Q: The target is a STAS domain-containing protein from an unclassified Streptomyces.

Target sequence: MSYDQPRIEVLLDQDEVRVVVLSGEFDIDNVEPVREVLTAAARDGVRRVVDVTRLVFADSSLLTTLLASRRDGPLVLAGPVPPQFAQLLRLSSAESVLEIAPTLDDARSFRPSPRRDP

Starting minibinder sequence: PEWMRVYRDLRRMLEGVDVNNIKQIRGLKDLVKVIKQFYEDEPEAVEKFEGIIEELDELEAAN

Predicted starting complex, target first:
Amino acid sequence: MSYDQPRIEVLLDQDEVRVVVLSGEFDIDNVEPVREVLTAAARDGVRRVVDVTRLVFADSSLLTTLLASRRDGPLVLAGPVPPQFAQLLRLSSAESVLEIAPTLDDARSFRPSPRRDP
Amino acid sequence: PEWMRVYRDLRRMLEGVDVNNIKQIRGLKDLVKVIKQFYEDEPEAVEKFEGIIEELDELEAAN
Repeated sequence: MSYDQPRIEVLLDQDEVRVVVLSGEFDIDNVEPVREVLTAAARDGVRRVVDVTRLVFADSSLLTTLLASRRDGPLVLAGPVPPQFAQLLRLSSAESVLEIAPTLDDARSFRPSPRRDP
Repeated sequence: PEWMRVYRDLRRMLEGVDVNNIKQIRGLKDLVKVIKQFYEDEPEAVEKFEGIIEELDELEAAN
């Protein structure tokens, strides 16, 4: 029986921003719904913010999913980034290609600066 | 250049991989593939990232 069920919560659009909140533990077995939600938001033309503050654990499959979604448009992560995920981002150098704002409020108002696009 | 630091970090991840852990090998390969897409305009970087992918392919085939 699993006690750390992954959870994806999509907040109502505000100011053409859609916030996707990720909670719990993510791996290859449960990242597909994350990809689906992010693809749908891109199709709807809203600015996409992923709130990562409630992640307990994430492996490279979540990171790959977030990076791959950059093909569909800009994406901003809202911190503070939990320590386990922060270490993954640092070890992989993904911070070089992901926009990370310190808070959700910062992420909502974030104007994407040019980082590398896929 | 930025891509060289990215390459060194991914190289360290490859060197730390458990050669018997097929899920870890496949996961890292997928990650390097997506990171490479951000550097398609840097031929040297693409060459280096493809080298990592090739090593991961070899590890996967050995399982």

A: All the structures and binding outcomes here come from computed models of the complex, with nothing measured.

Q: Is Ile35Tyr predicted to make the binder less effective at binding the target?

A: Yes, far less effective. Ile35, in the binder's second helix, only grazes target Leu67 and Ser92. Tyrosine reaches target Leu67 and Val97 and hydrogen-bonds to the backbone of Ser92 and Ala94. However, binder Glu2, Leu10 and Phe38 lose their packing against target Ser96, Ser92 and Leu67, respectively. The larger ring may gain its contacts by displacing others. The starting sequence remains the working design.

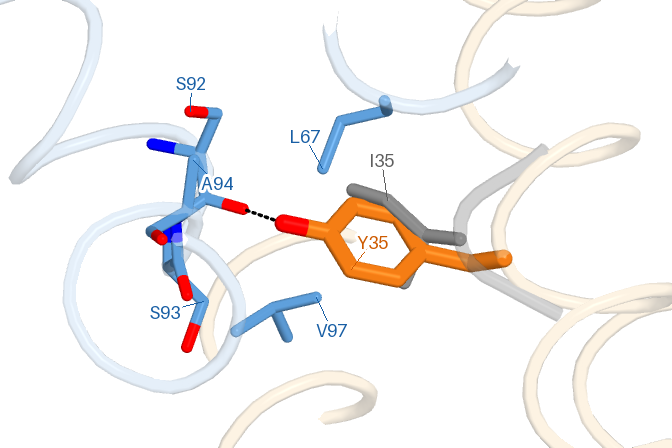
Ile35Tyr near target Leu67, Ser92, Ala94 and Val97, with the old side chain gray, the new one orange and target residues blue. Only one of the repeated predictions is pictured each time, with dashes for its possible hydrogen bonds; some don't hold up in repeat predictions, and the text doesn't count them.

Q: Does Val6Ile make this a weaker binder in the models?

A: Yes, much weaker. Val6, in the binder's first helix, rests against target Ser93, and so does isoleucine. The contacts do not explain the drop, though there may be little room for a longer branched side chain.

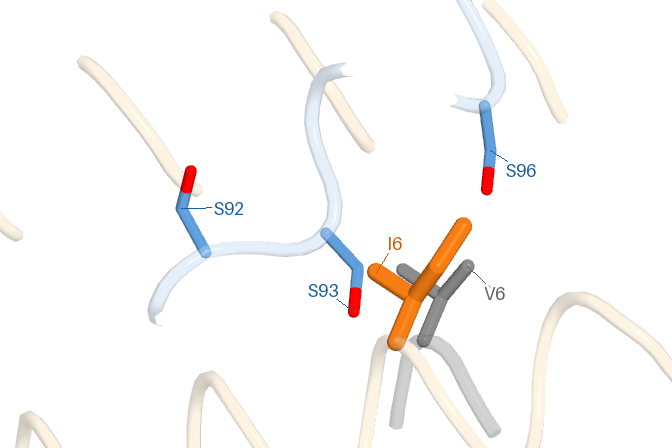
Val6Ile beside target Ser92, Ser93 and Ser96.

Q: Would the Phe38Met candidate bind better or worse than the working design?

A: Far worse, by prediction. Phe38, on the binder's second helix, lies against target Leu67, Arg70, Val97 and the tail from Arg116 to Pro118, with a backbone hydrogen bond to Arg116. With methionine, the binder has no reliable placement. A flexible chain probably cannot replace the broad ring that spans these surfaces.

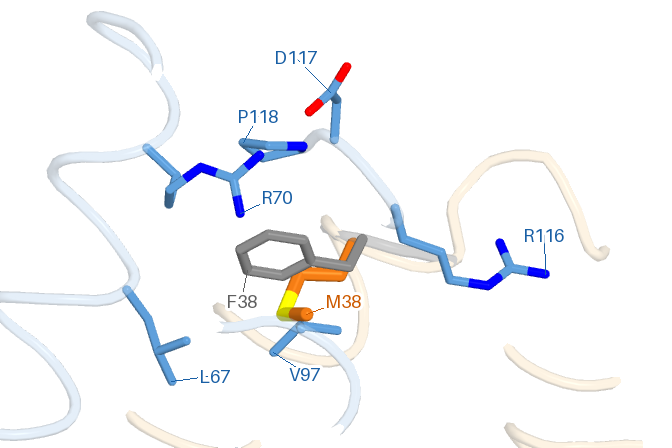
Phe38Met, overlaid on the earlier design's pose, among target Leu67, Arg70, Val97 and Arg116.

Q: Does Leu10Ile improve predicted binding?

A: No, it makes it much worse. Leu10, on the binder's first helix, touches target Ser92, and the mutation leaves the binding arrangement uncertain. The two side chains are the same size, so shape is the likely issue: isoleucine branches closer to the backbone.

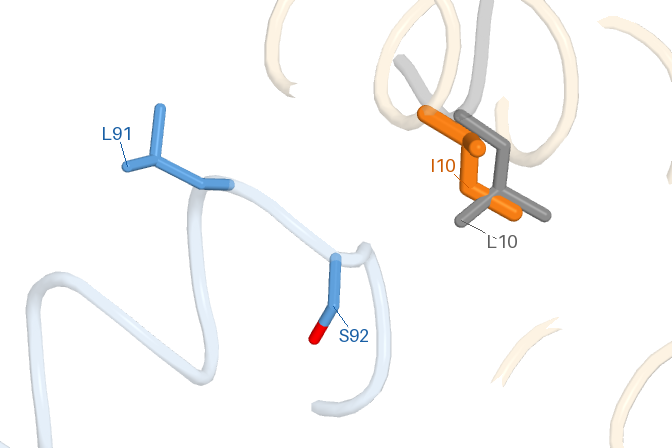
Leu10Ile next to target Leu91 and Ser92.

Q: Does Phe38Tyr render the binder less effective?

A: Yes, predicted binding falls sharply. The packing of binder Phe38 between the target's helices and tail gives way to a complex that cannot be modelled with confidence. Tyrosine adds only a hydroxyl, which suggests that this site lacks either the room or a partner for a polar tip.

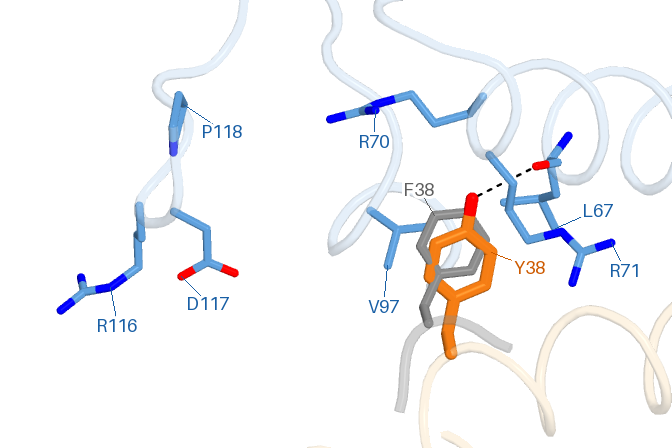
Phe38Tyr with target Leu67, Arg70, Arg71, Val97 and Arg116.

Q: Is Tyr7Ala expected to make it a weaker binder?

A: No, a stronger one, and Ala7 joins the working design. Neither tyrosine nor alanine at this first-helix position keeps a steady contact with the target, so direct contacts do not explain the gain. Alanine favors helices and might help the binder hold its shape.

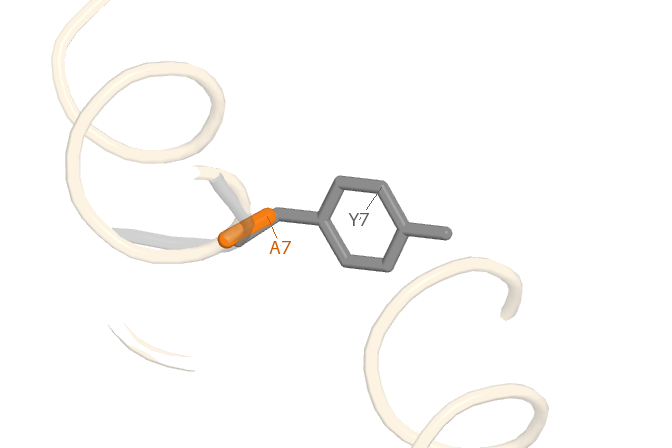
Tyr7Ala on the binder, with no target residue close enough to be drawn.

Q: With Ala7 in place, would Tyr39Leu bind better or worse?

A: Much worse, the prediction says. Tyr39, in the binder's second helix, leans on target Val97 and Arg116. With leucine, no dependable bound structure emerges. Leucine is hydrophobic too, but it probably lacks the reach and flat face to meet both the valine and the arginine.

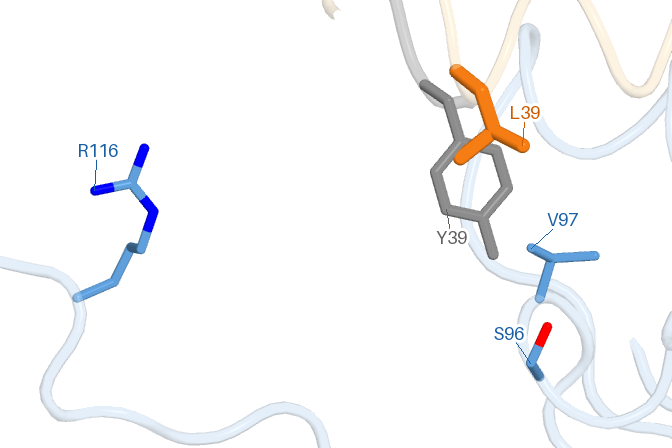
Tyr39Leu near target Ser96, Val97 and Arg116.

Q: Does Asp41Asn improve binding to the target?

A: No, modelled binding is worse. Asp41, in a binder loop, forms a salt bridge with target Arg116, whereas neutral asparagine touches target Pro118 instead. Binder Gln37 and Phe38 gain contacts with target Arg71, but Phe38 loses its backbone hydrogen bond to Arg116 and its packing against Asp117. Binder Arg5 also loses a hydrogen bond to target Ser96. The negative charge seems to help hold the target's tail in place.

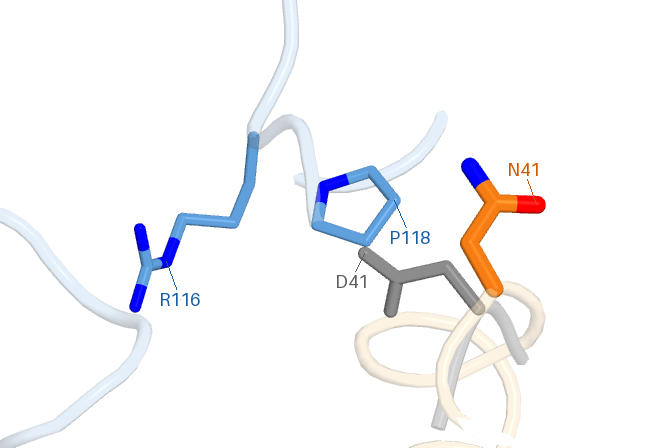
Asp41Asn beside target Arg116 and Pro118.

Q: Is Gln37Asp predicted to leave the binder less effective?

A: Yes, by a wide margin. Gln37, on the binder's second helix, only brushes target Arg71, Asp117 and Pro118. Aspartate makes a salt bridge with Arg71, but neighboring binder Phe38 loses its backbone hydrogen bond to target Arg116 and its packing against Arg116 and Asp117. The new charge pair apparently cannot make up for that lost hold on the tail.

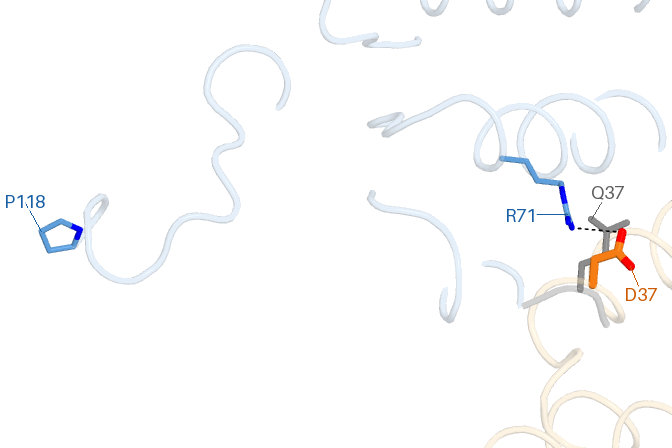
Gln37Asp with target Arg71 and Pro118.

Q: Does Arg5Lys/Lys23Trp make this a weaker binder?

A: No, it is predicted to be stronger, and both mutations enter the working design. In the binder's first helix, Arg5 hydrogen-bonds to target Ser96, while Lys5 bonds to target Ser93, and binder Glu2 picks up a bond to Ser96. In the second helix, Lys23 has a salt bridge with target Asp29, while Trp23 makes no lasting contact. Because the mutations arrive together, neither can be given the credit alone.

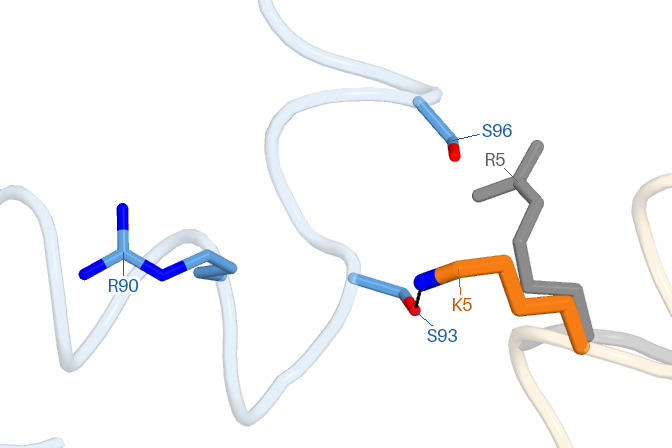
Arg5Lys near target Arg90, Ser93 and Ser96.

Q: Would Ile35Val bind better or worse than this new working design?

A: Far worse in the models. Binder Ile35 now sits against target Leu67, and with valine the binder finds no convincing position. Valine is one carbon shorter and may leave a gap. Taken with the tyrosine result, this suggests a site closely fitted to isoleucine.

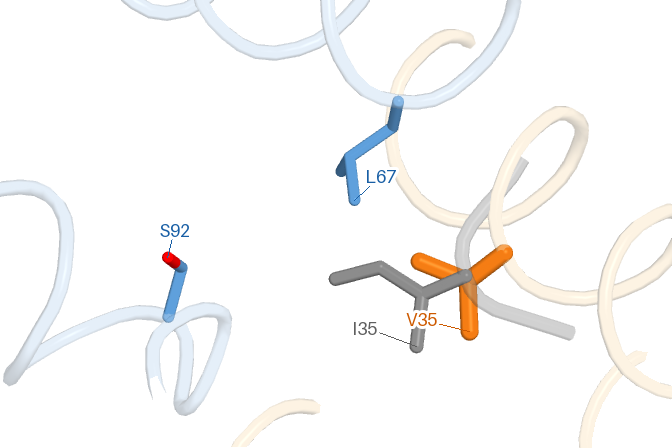
Ile35Val beside target Leu67 and Ser92.

Q: Does Glu2Tyr improve computed binding?

A: No, it makes it far worse. Glu2, at the start of the binder's first helix, touches and hydrogen-bonds to target Ser96 and forms salt bridges with target Arg115 and Arg116. The tyrosine candidate yields no trustworthy complex. Losing a negative charge beside those arginines is a plausible cause.

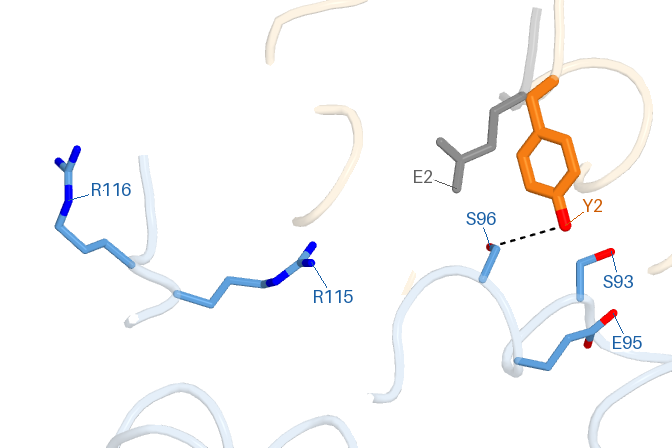
Glu2Tyr near target Ser96, Arg115 and Arg116.

Q: Does Phe38His render the binder less effective at binding the target?

A: Yes, it is expected to be far less effective. The extensive contacts of binder Phe38 are again replaced by an uncertain placement. Histidine keeps a flat ring, but a smaller and more polar one. Together with methionine and tyrosine, it suggests that the site needs both the shape and the nonpolar character of phenylalanine.

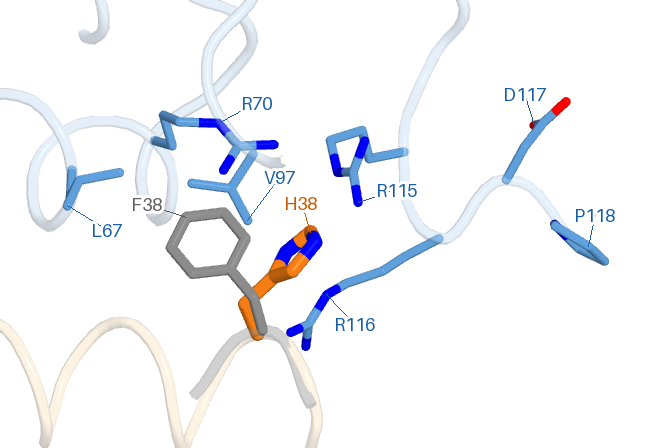
Phe38His among target Leu67, Arg70, Val97 and Arg115 to Pro118.

Q: Is Lys5Asn/Gly27Met predicted to make a weaker binder?

A: Yes, a much weaker one. Binder Lys5 hydrogen-bonds to target Ser93, and Gly27, in the binder's second helix, skims target Ser60 and Thr64. The double mutant cannot be placed reliably. Asparagine may be too short to keep the bond, or methionine may crowd a close approach, but this candidate cannot separate the two.

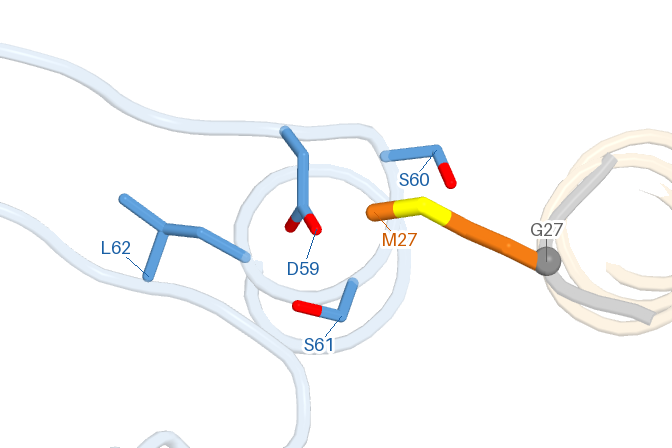
Gly27Met, overlaid on the earlier design's pose, near target Asp59, Ser60, Ser61 and Leu62.

Q: Would the Leu31His candidate bind better or worse than the working design?

A: Its predicted binding is far worse. Leu31, on the binder's second helix, nestles against target Ser60 and Leu63, while histidine leaves the model unsure of the complex. A rigid, polar ring is probably a poor partner for the target's leucine.

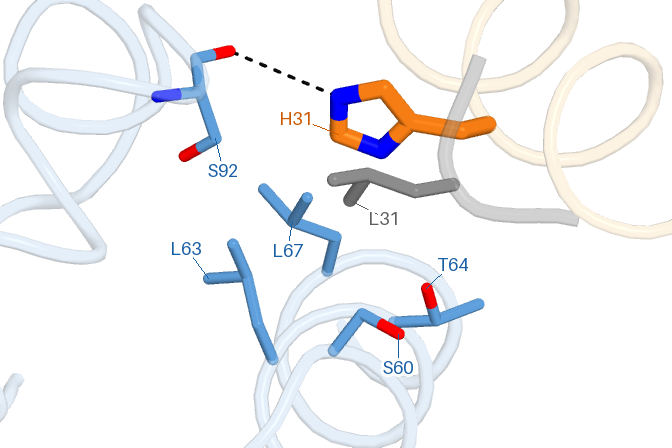
Leu31His with target Ser60, Leu63, Thr64 and Leu67.

Q: Does Gln37Gly improve binding in the models?

A: No, it makes it worse. Of binder Gln37's faint contacts with target Arg71, Asp117 and Pro118, glycine keeps only the one with Pro118. Binder Glu2 also loses its hydrogen bond to target Ser96. With so little direct contact at stake, the cost may come from glycine loosening the helix next to binder Phe38.

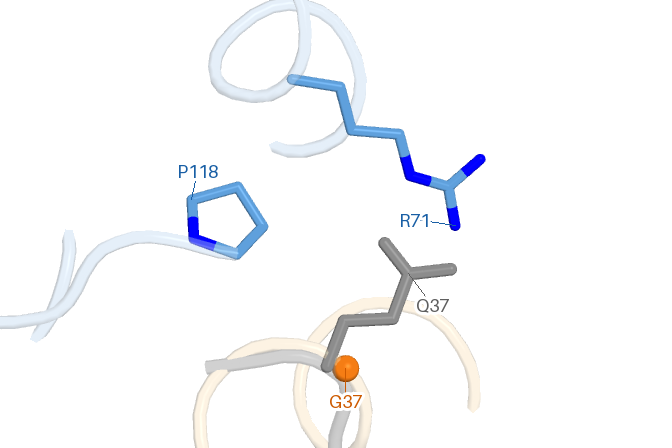
Gln37Gly beside target Arg71 and Pro118.

Q: Is Val6Pro expected to make the binder less effective?

A: No, more effective, so Pro6 is kept. Like valine, proline rests against target Ser93, while binder Glu2 loses its hydrogen bond and packing with target Ser96. These contacts do not account for the gain. Proline usually disrupts helices but is more easily tolerated toward their start, and its compact ring may fit where isoleucine does not.

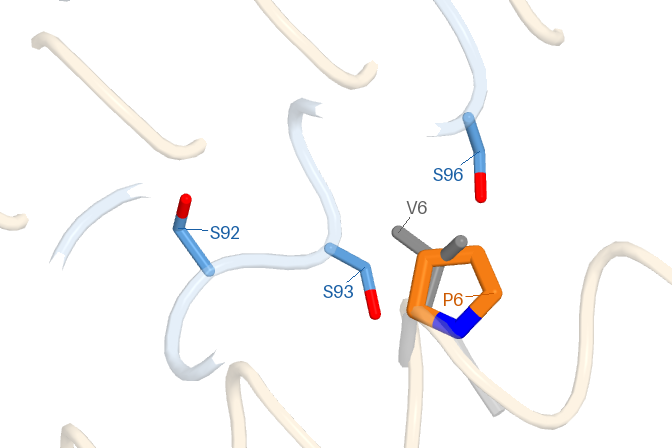
Val6Pro near target Ser92, Ser93 and Ser96.

Q: Which design is best overall?

A: The one carrying Arg5Lys/Val6Pro/Tyr7Ala/Lys23Trp. It is predicted to bind far better than the starting design, and its interface is modelled with confidence.

Final sequence: PEWMKPARDLRRMLEGVDVNNIWQIRGLKDLVKVIKQFYEDEPEAVEKFEGIIEELDELEAAN

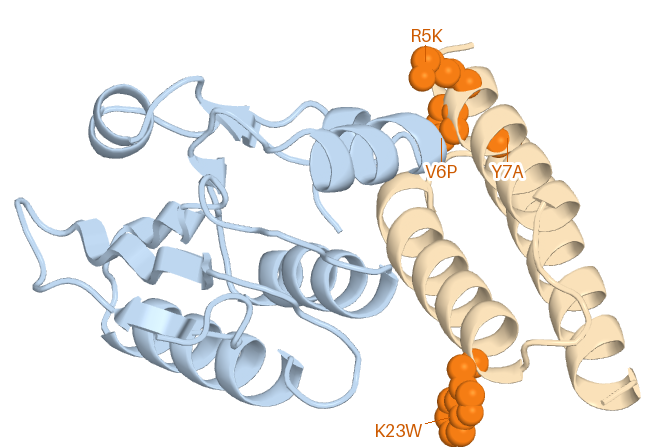
The whole final complex, with the target pale blue, the binder pale orange and the side chains that differ from the start as orange spheres.

Q: What does this target want from a binder?

A: The predictions favor a closely fitted hydrophobic face on the binder's second helix. Leu31 meets target Ser60 and Leu63, Val34 meets target Thr64, Leu67 and Ala68, and Ile35 also lies against Leu67. Binder Phe38 spans the target's helices and tail, while the ring of Tyr39 covers target Val97 and Arg116. Binder Gly27 adds a backbone hydrogen bond to target Ser60.

They also favor negative charge around target Arg116, supplied by binder Glu2, Asp41 and Glu42. On the binder's first helix, Lys5 and Asp9 hydrogen-bond to target Ser93, compact Pro6 sits against it, and Leu10 and Met13 cover target Ser92. Alanine is preferred over tyrosine at binder position 7, despite having no steady contact.

The models argue against resizing or reshaping binder Leu10, Ile35, Phe38 and Tyr39, adding polarity at 31 or 38, and removing the acids at 2 or 41. They also disfavor isoleucine at 6 and aspartate or glycine at 37. A new hydrogen bond or salt bridge appears to be a poor trade when it disturbs the packing around binder Phe38.